# Reading a minibinder's interface with a DUF302 protein

The starting design was a helical minibinder of 67 residues, with its first helix laid across the target, a DUF302 domain-containing protein from Actinomycetota.

Target sequence: MNGPVVAEIPGSVADAARRLEQELAGKGIQLFATIDHAAGARAAGLELADEVVLVFGNPAVGTVLMQSEPAVGLDLPLRMLIWDDGGQTRVAYHDPRGLADTYGLSADTVVLDRLNGLLNGLAEALRS

Starting binder sequence: SEVDRAREVWLSALWELITFEAEMIRFIREKGGPGKLTEKERRSLQRTHARLVKAEEDALAAYRAAQ

This is the structural model for those sequences.
Amino acid sequence: MNGPVVAEIPGSVADAARRLEQELAGKGIQLFATIDHAAGARAAGLELADEVVLVFGNPAVGTVLMQSEPAVGLDLPLRMLIWDDGGQTRVAYHDPRGLADTYGLSADTVVLDRLNGLLNGLAEALRS
Amino acid sequence: SEVDRAREVWLSALWELITFEAEMIRFIREKGGPGKLTEKERRSLQRTHARLVKAEEDALAAYRAAQ
Repeated sequence: MNGPVVAEIPGSVADAARRLEQELAGKGIQLFATIDHAAGARAAGLELADEVVLVFGNPAVGTVLMQSEPAVGLDLPLRMLIWDDGGQTRVAYHDPRGLADTYGLSADTVVLDRLNGLLNGLAEALRS
Repeated sequence: SEVDRAREVWLSALWELITFEAEMIRFIREKGGPGKLTEKERRSLQRTHARLVKAEEDALAAYRAAQ
């Protein structure tokens, strides 16, 4: 299972992104960046259906992983992608447990399991 | 809804557990490794960690049951 985890969620991309921001803020999870790909496309004179990436996490948690293997910083912080797929809003993320094999983080599997649970739970919150 | 509330309880417990584990790792590193902890420090960390693990496990089970 090498592809991203994907789920269908109700509402617009903008509504889903706002709800995710609210979920993060309510738990004190830092939102580092929002990348609006559709806005970027328009700035380049191109068209793209609504699509946005939210980049979030906790520097202390990320530092634990990067102290084990600095190269994992290529794939941190965690991100969720929200986009309009033909009128259906979807959310996607990469299962962070895959980082264990990719970067040799066998000693960090518990932390990666917990991060997977967080991402799954956030996606389920967007589904409700 | 009951499912939404159970999920929120679980996610809050999960996040608290994640952040405690990161702080625990930082504390141990600042002390110079687990072997440098006093007995009181070790017991305190273990007790808190075990409580948070159980809270997360119980909250997850409740969320799964509500689905």

All structures and binding outcomes here came from a structure prediction model, and none was measured in an experiment.

In the middle of that helix, binder residues L11, L14, W15 and I18 covered a largely nonpolar surface that included the target's I29, V61, L115, L118 and G121. Binder E21 formed a salt bridge with target R114, while A22 and I25 rested on the target's V61 and V64. Near the binder's N-terminus, D4, R7 and E8 made polar contacts.

Each trial made one mutation in the baseline, the best design up to that point, and was compared with it.

## The contact face of the first helix

Trial 1 made I18->E, replacing a binder isoleucine nestled against target V61, R114 and L115. The variant scored far below the baseline. The model could not place it reliably, so there were no new contacts to read. Putting a carboxylate in a mostly nonpolar site probably cost too much in lost hydration.

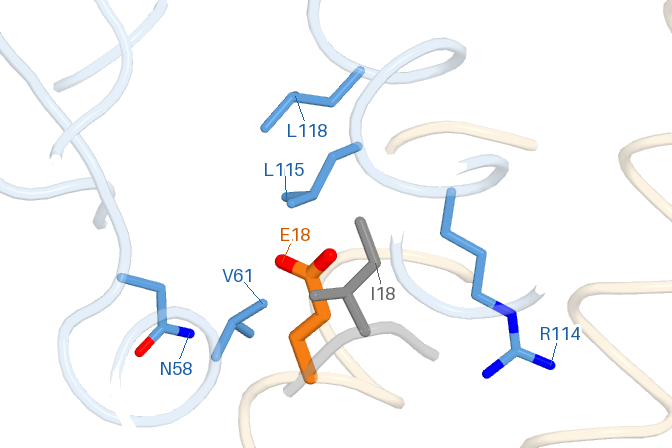
I18->E beside target N58, V61, R114, L115 and L118, with the old side chain in gray, the new one in orange and target residues in blue. Dashes in these pictures mark polar contacts in a single prediction; the text follows the consensus of the predictions, so the two can differ.

One turn along, binder A22 rested on target V61, and trial 2 enlarged it with A22->L. The result was a predicted loss. Leucine kept V61 and reached target V64 and V111, but binder I18 lost its own contact with V61. The added bulk may have disturbed its neighbor's fit.

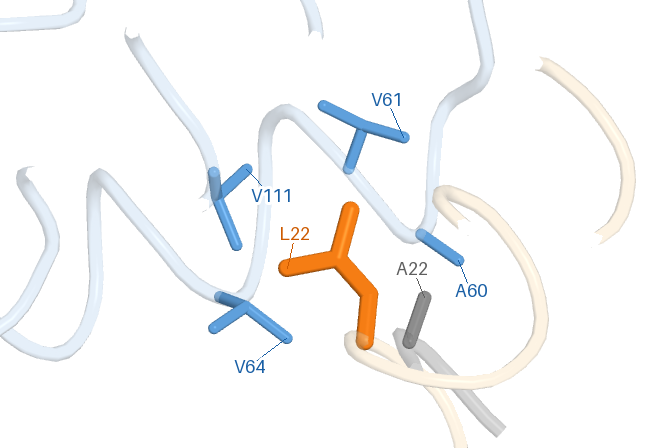
A22->L with target A60, V61, V64 and V111.

Trial 3, R7->F, changed an arginine that lay against target E124 and A125 and hydrogen-bonded to S128. It scored below the baseline. The ring met target G121 and A125 without the hydrogen bond, while binder L11 came off G121 and binder S12 picked up target K27. The rigid ring may have crowded L11.

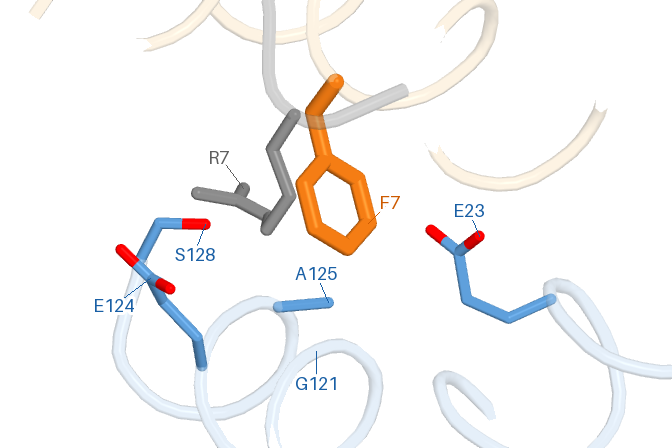
R7->F with target G121, E124, A125 and S128.

Binder L14 covered target R114, G117 and L118 before trial 4 introduced L14->Q. A large predicted loss followed. Glutamine only grazed the same residues, suggesting that its polar amide could not replace leucine's close packing on this stretch of target helix.

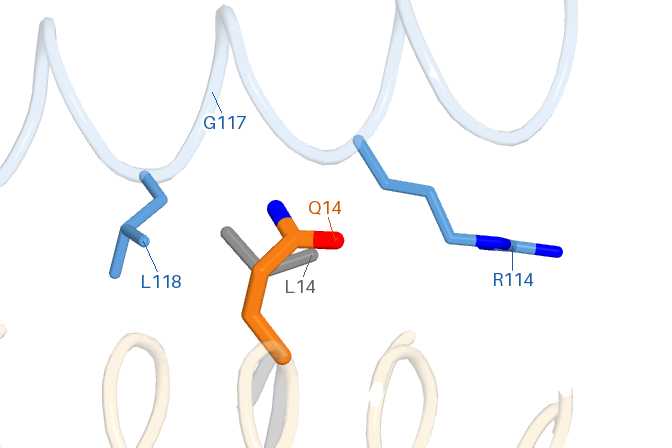
L14->Q facing target R114, G117 and L118.

In trial 5, L17->F altered a leucine that leaned on target R114. This variant scored below the baseline. Phenylalanine still touched R114, but binder E21 no longer packed against it, so the larger ring may have upset the arrangement around that arginine.

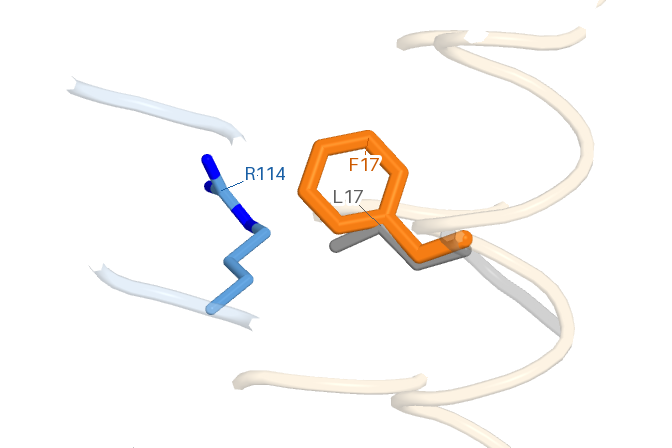
L17->F next to target R114.

## The second helix

Trial 6 made Y63->N, where the binder's tyrosine only brushed target E124. The variant scored about level with the baseline and was not kept. Asparagine made no consistent target contact, and there had apparently been little to lose.

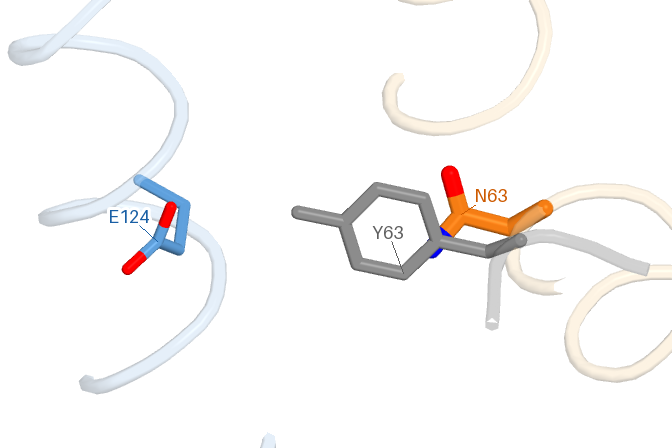
Y63->N near target E124.

Trial 7, Y63->F, removed just the hydroxyl from that same tyrosine beside target E124. The prediction was essentially unchanged. Phenylalanine had no lasting contact either, which fits a position peripheral to the interface.

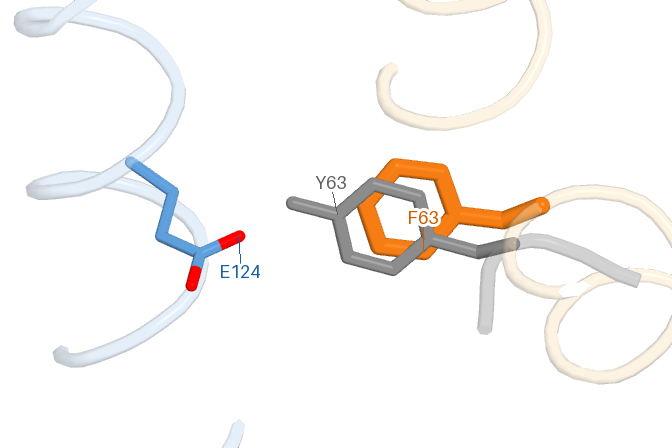
Y63->F near target E124.

## Along the target's C-terminal helix

Trial 8 applied L14->R to the leucine over target R114, G117 and L118. It roughly tied the baseline, and leucine stayed. Arginine preserved that packing and hydrogen-bonded to the backbone of R114, while binder L11 gained target L122. Arginine's longer hydrocarbon stem probably supplied the coverage that glutamine lacked, so polarity alone does not explain trial 4.

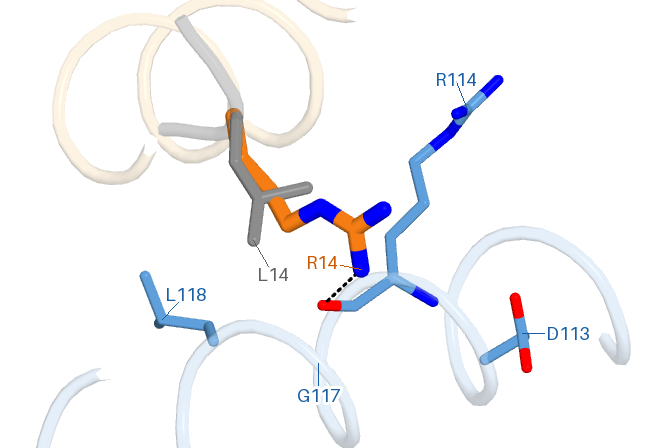
L14->R with target D113, R114, G117 and L118.

Trial 9 made R7->V, shortening the side chain that had reached target E124, A125 and S128. There was no clear predicted gain or loss. Valine held only A125, but binder L11 gained target L122 and binder Y63 hydrogen-bonded to target E124. Since valine also gave up the S128 bond, phenylalanine's loss more likely came from its bulk.

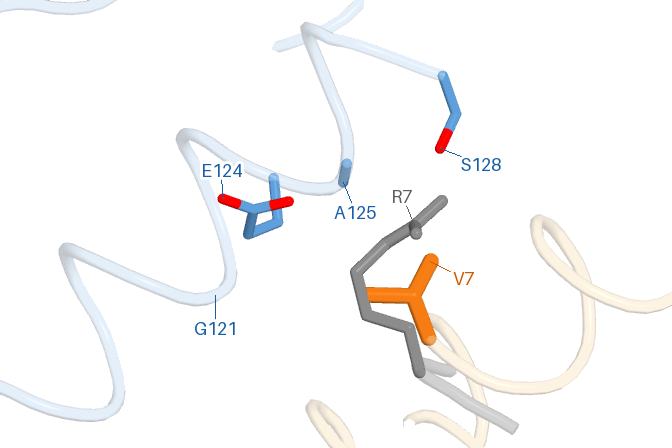
R7->V with target G121, E124, A125 and S128.

## Charges near the binder's N-terminus

Binder D4 hydrogen-bonded to target S128, and trial 10 reversed its charge with D4->K. The variant scored on a par with the baseline. Lysine found no regular partner, suggesting that this bond at the interface's edge contributed little.

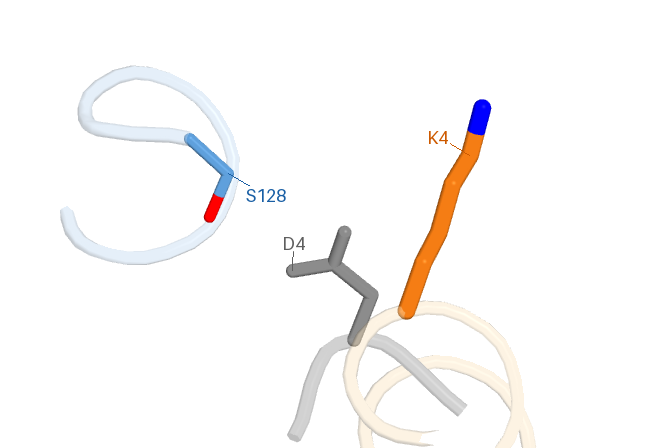
D4->K beside target S128.

Trial 11, E8->R, changed a glutamate that formed a salt bridge with target K27 but also sat near the negatively charged target E23. The prediction hardly moved. Arginine lost the bridge and only skimmed E23, so removing an attraction and a repulsion together may have evened out.

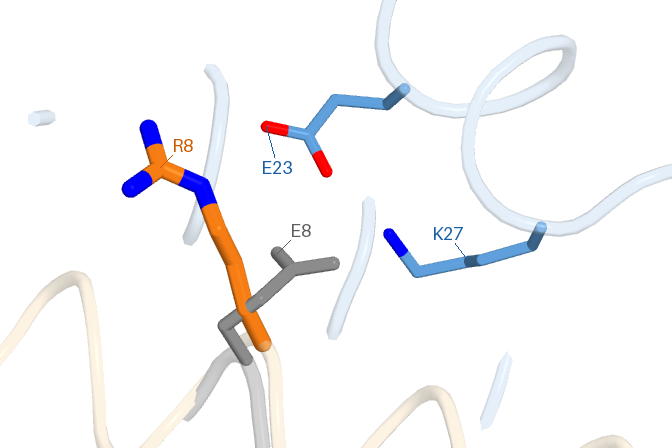
E8->R with target E23 and K27.

Trial 12 shortened the same glutamate near target E23 and K27 with E8->D. This scored above the starting design and became the baseline. Aspartate kept both the salt bridge and the nearby like charge, so the contacts do not explain the gain. The shorter side chain may have positioned its charge more favorably between them.

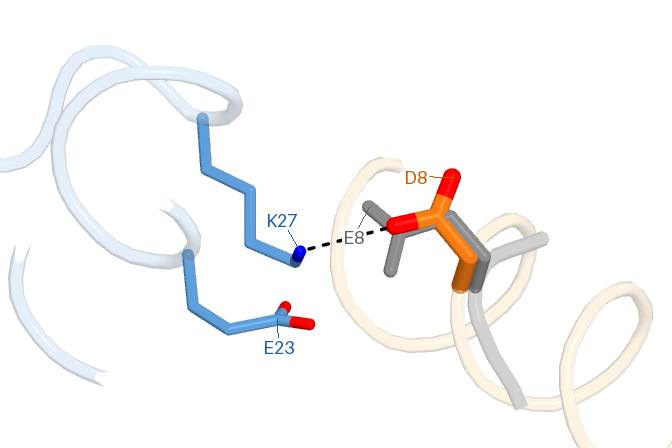
E8->D with target E23 and K27.

## The rim and center of the interface

With D8 in place, trial 13 made T19->V at a threonine in light contact with target N58. It brought a predicted gain and was carried forward. Valine only brushed target N58 and V61, too little to settle the cause. Trading a hydroxyl for a methyl group may have suited the nonpolar surface around V61.

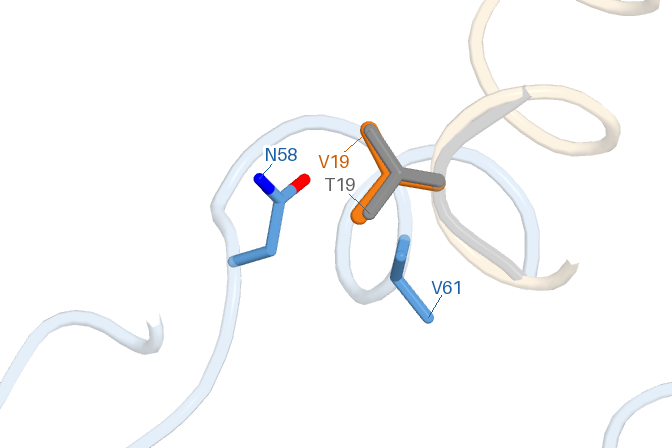
T19->V beside target N58 and V61.

Trial 14, D4->N, neutralized the aspartate bonded to target S128. It scored about even with the baseline, which now carried D8 and V19, and aspartate stayed. Asparagine retained the hydrogen bond. Taken with the lysine variant, this suggests that neither the charge nor the bond mattered much.

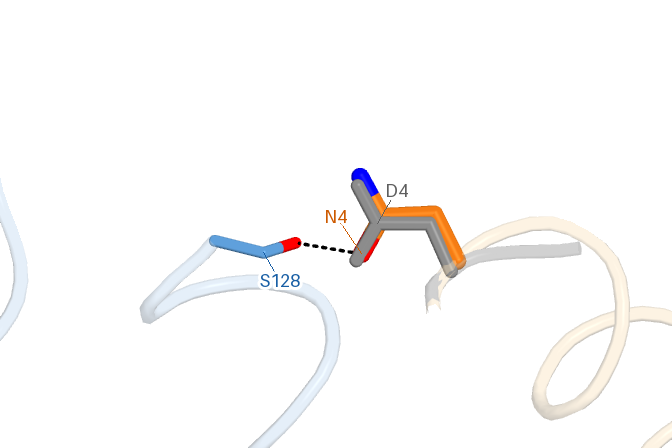
D4->N beside target S128.

In trial 15, I18->R replaced the isoleucine seated against target V61, R114 and L115. The predicted loss was large, and the model found no dependable binding arrangement. Both charges had now fared badly here, pointing to a site that favors a compact hydrophobic side chain.

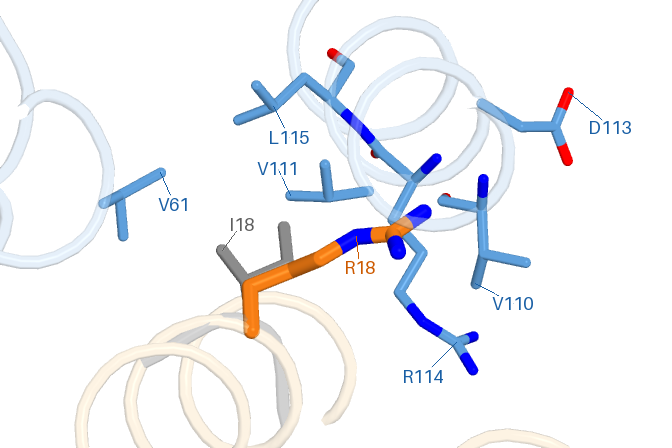
I18->R, overlaid on the baseline's pose, with target V61, V111, R114 and L115.

## The far end of the first helix

Trial 16 made R26->L, at a binder arginine with no persistent target contact. The variant scored above the baseline and replaced it. Leucine settled against target A60, T63 and V64, probably extending the hydrophobic interface over their methyl groups by another helical turn.

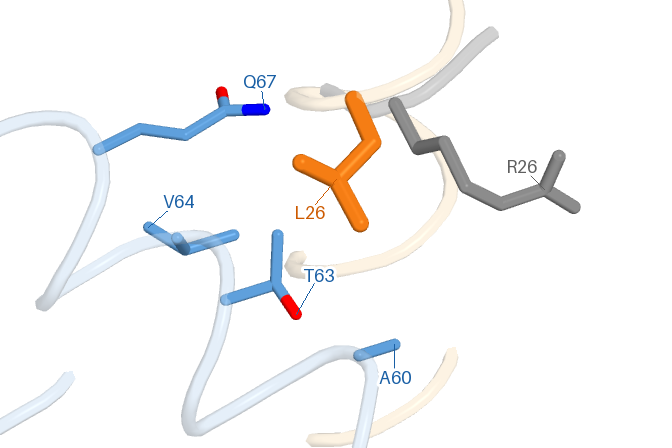
R26->L with target A60, T63, V64 and Q67.

## The whole interface

The best design combined E8->D, T19->V and R26->L. It scored far above the start, and its interface was predicted with confidence.

Final binder sequence: SEVDRARDVWLSALWELIVFEAEMILFIREKGGPGKLTEKERRSLQRTHARLVKAEEDALAAYRAAQ

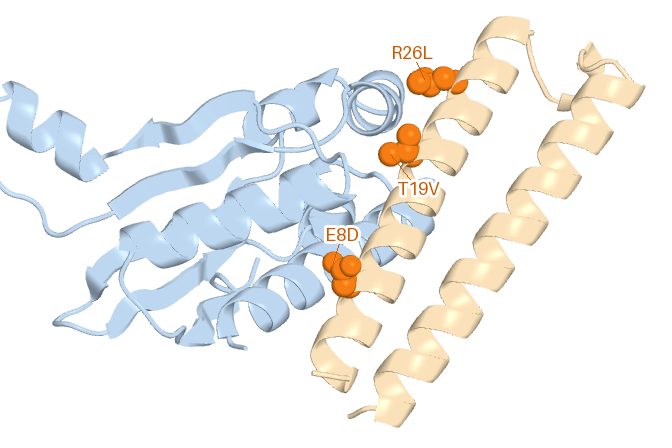
The final complex, with the target in pale blue, the binder in pale orange and the side chains changed by E8->D, T19->V and R26->L as orange spheres.

Against this target, the predictions favor a helix with a closely fitted hydrophobic stripe. Binder position 18 needs a nonpolar side chain such as isoleucine against target V61 and L115. Position 14 needs enough hydrocarbon to cover target G117 and L118, which leucine or arginine supplied. Valine is favored at binder position 19, leucine at 26 over target A60, T63 and V64, and aspartate at 8 beside target K27.

Binder L11, W15 and I25 also packed in the final model, E21 paired with target R114, and binder R29 hydrogen-bonded to target Q67, S68 and the backbone of V64, though none of these positions was varied. Binder positions 4 and 63 tolerated the replacements tried.

The predictions argue against charge at binder position 18, glutamine at 14, and extra bulk in the form of phenylalanine at 7 or 17 or leucine at 22. They favor adding nonpolar contact at the end of the stripe while leaving the packing around target V61 and R114 intact.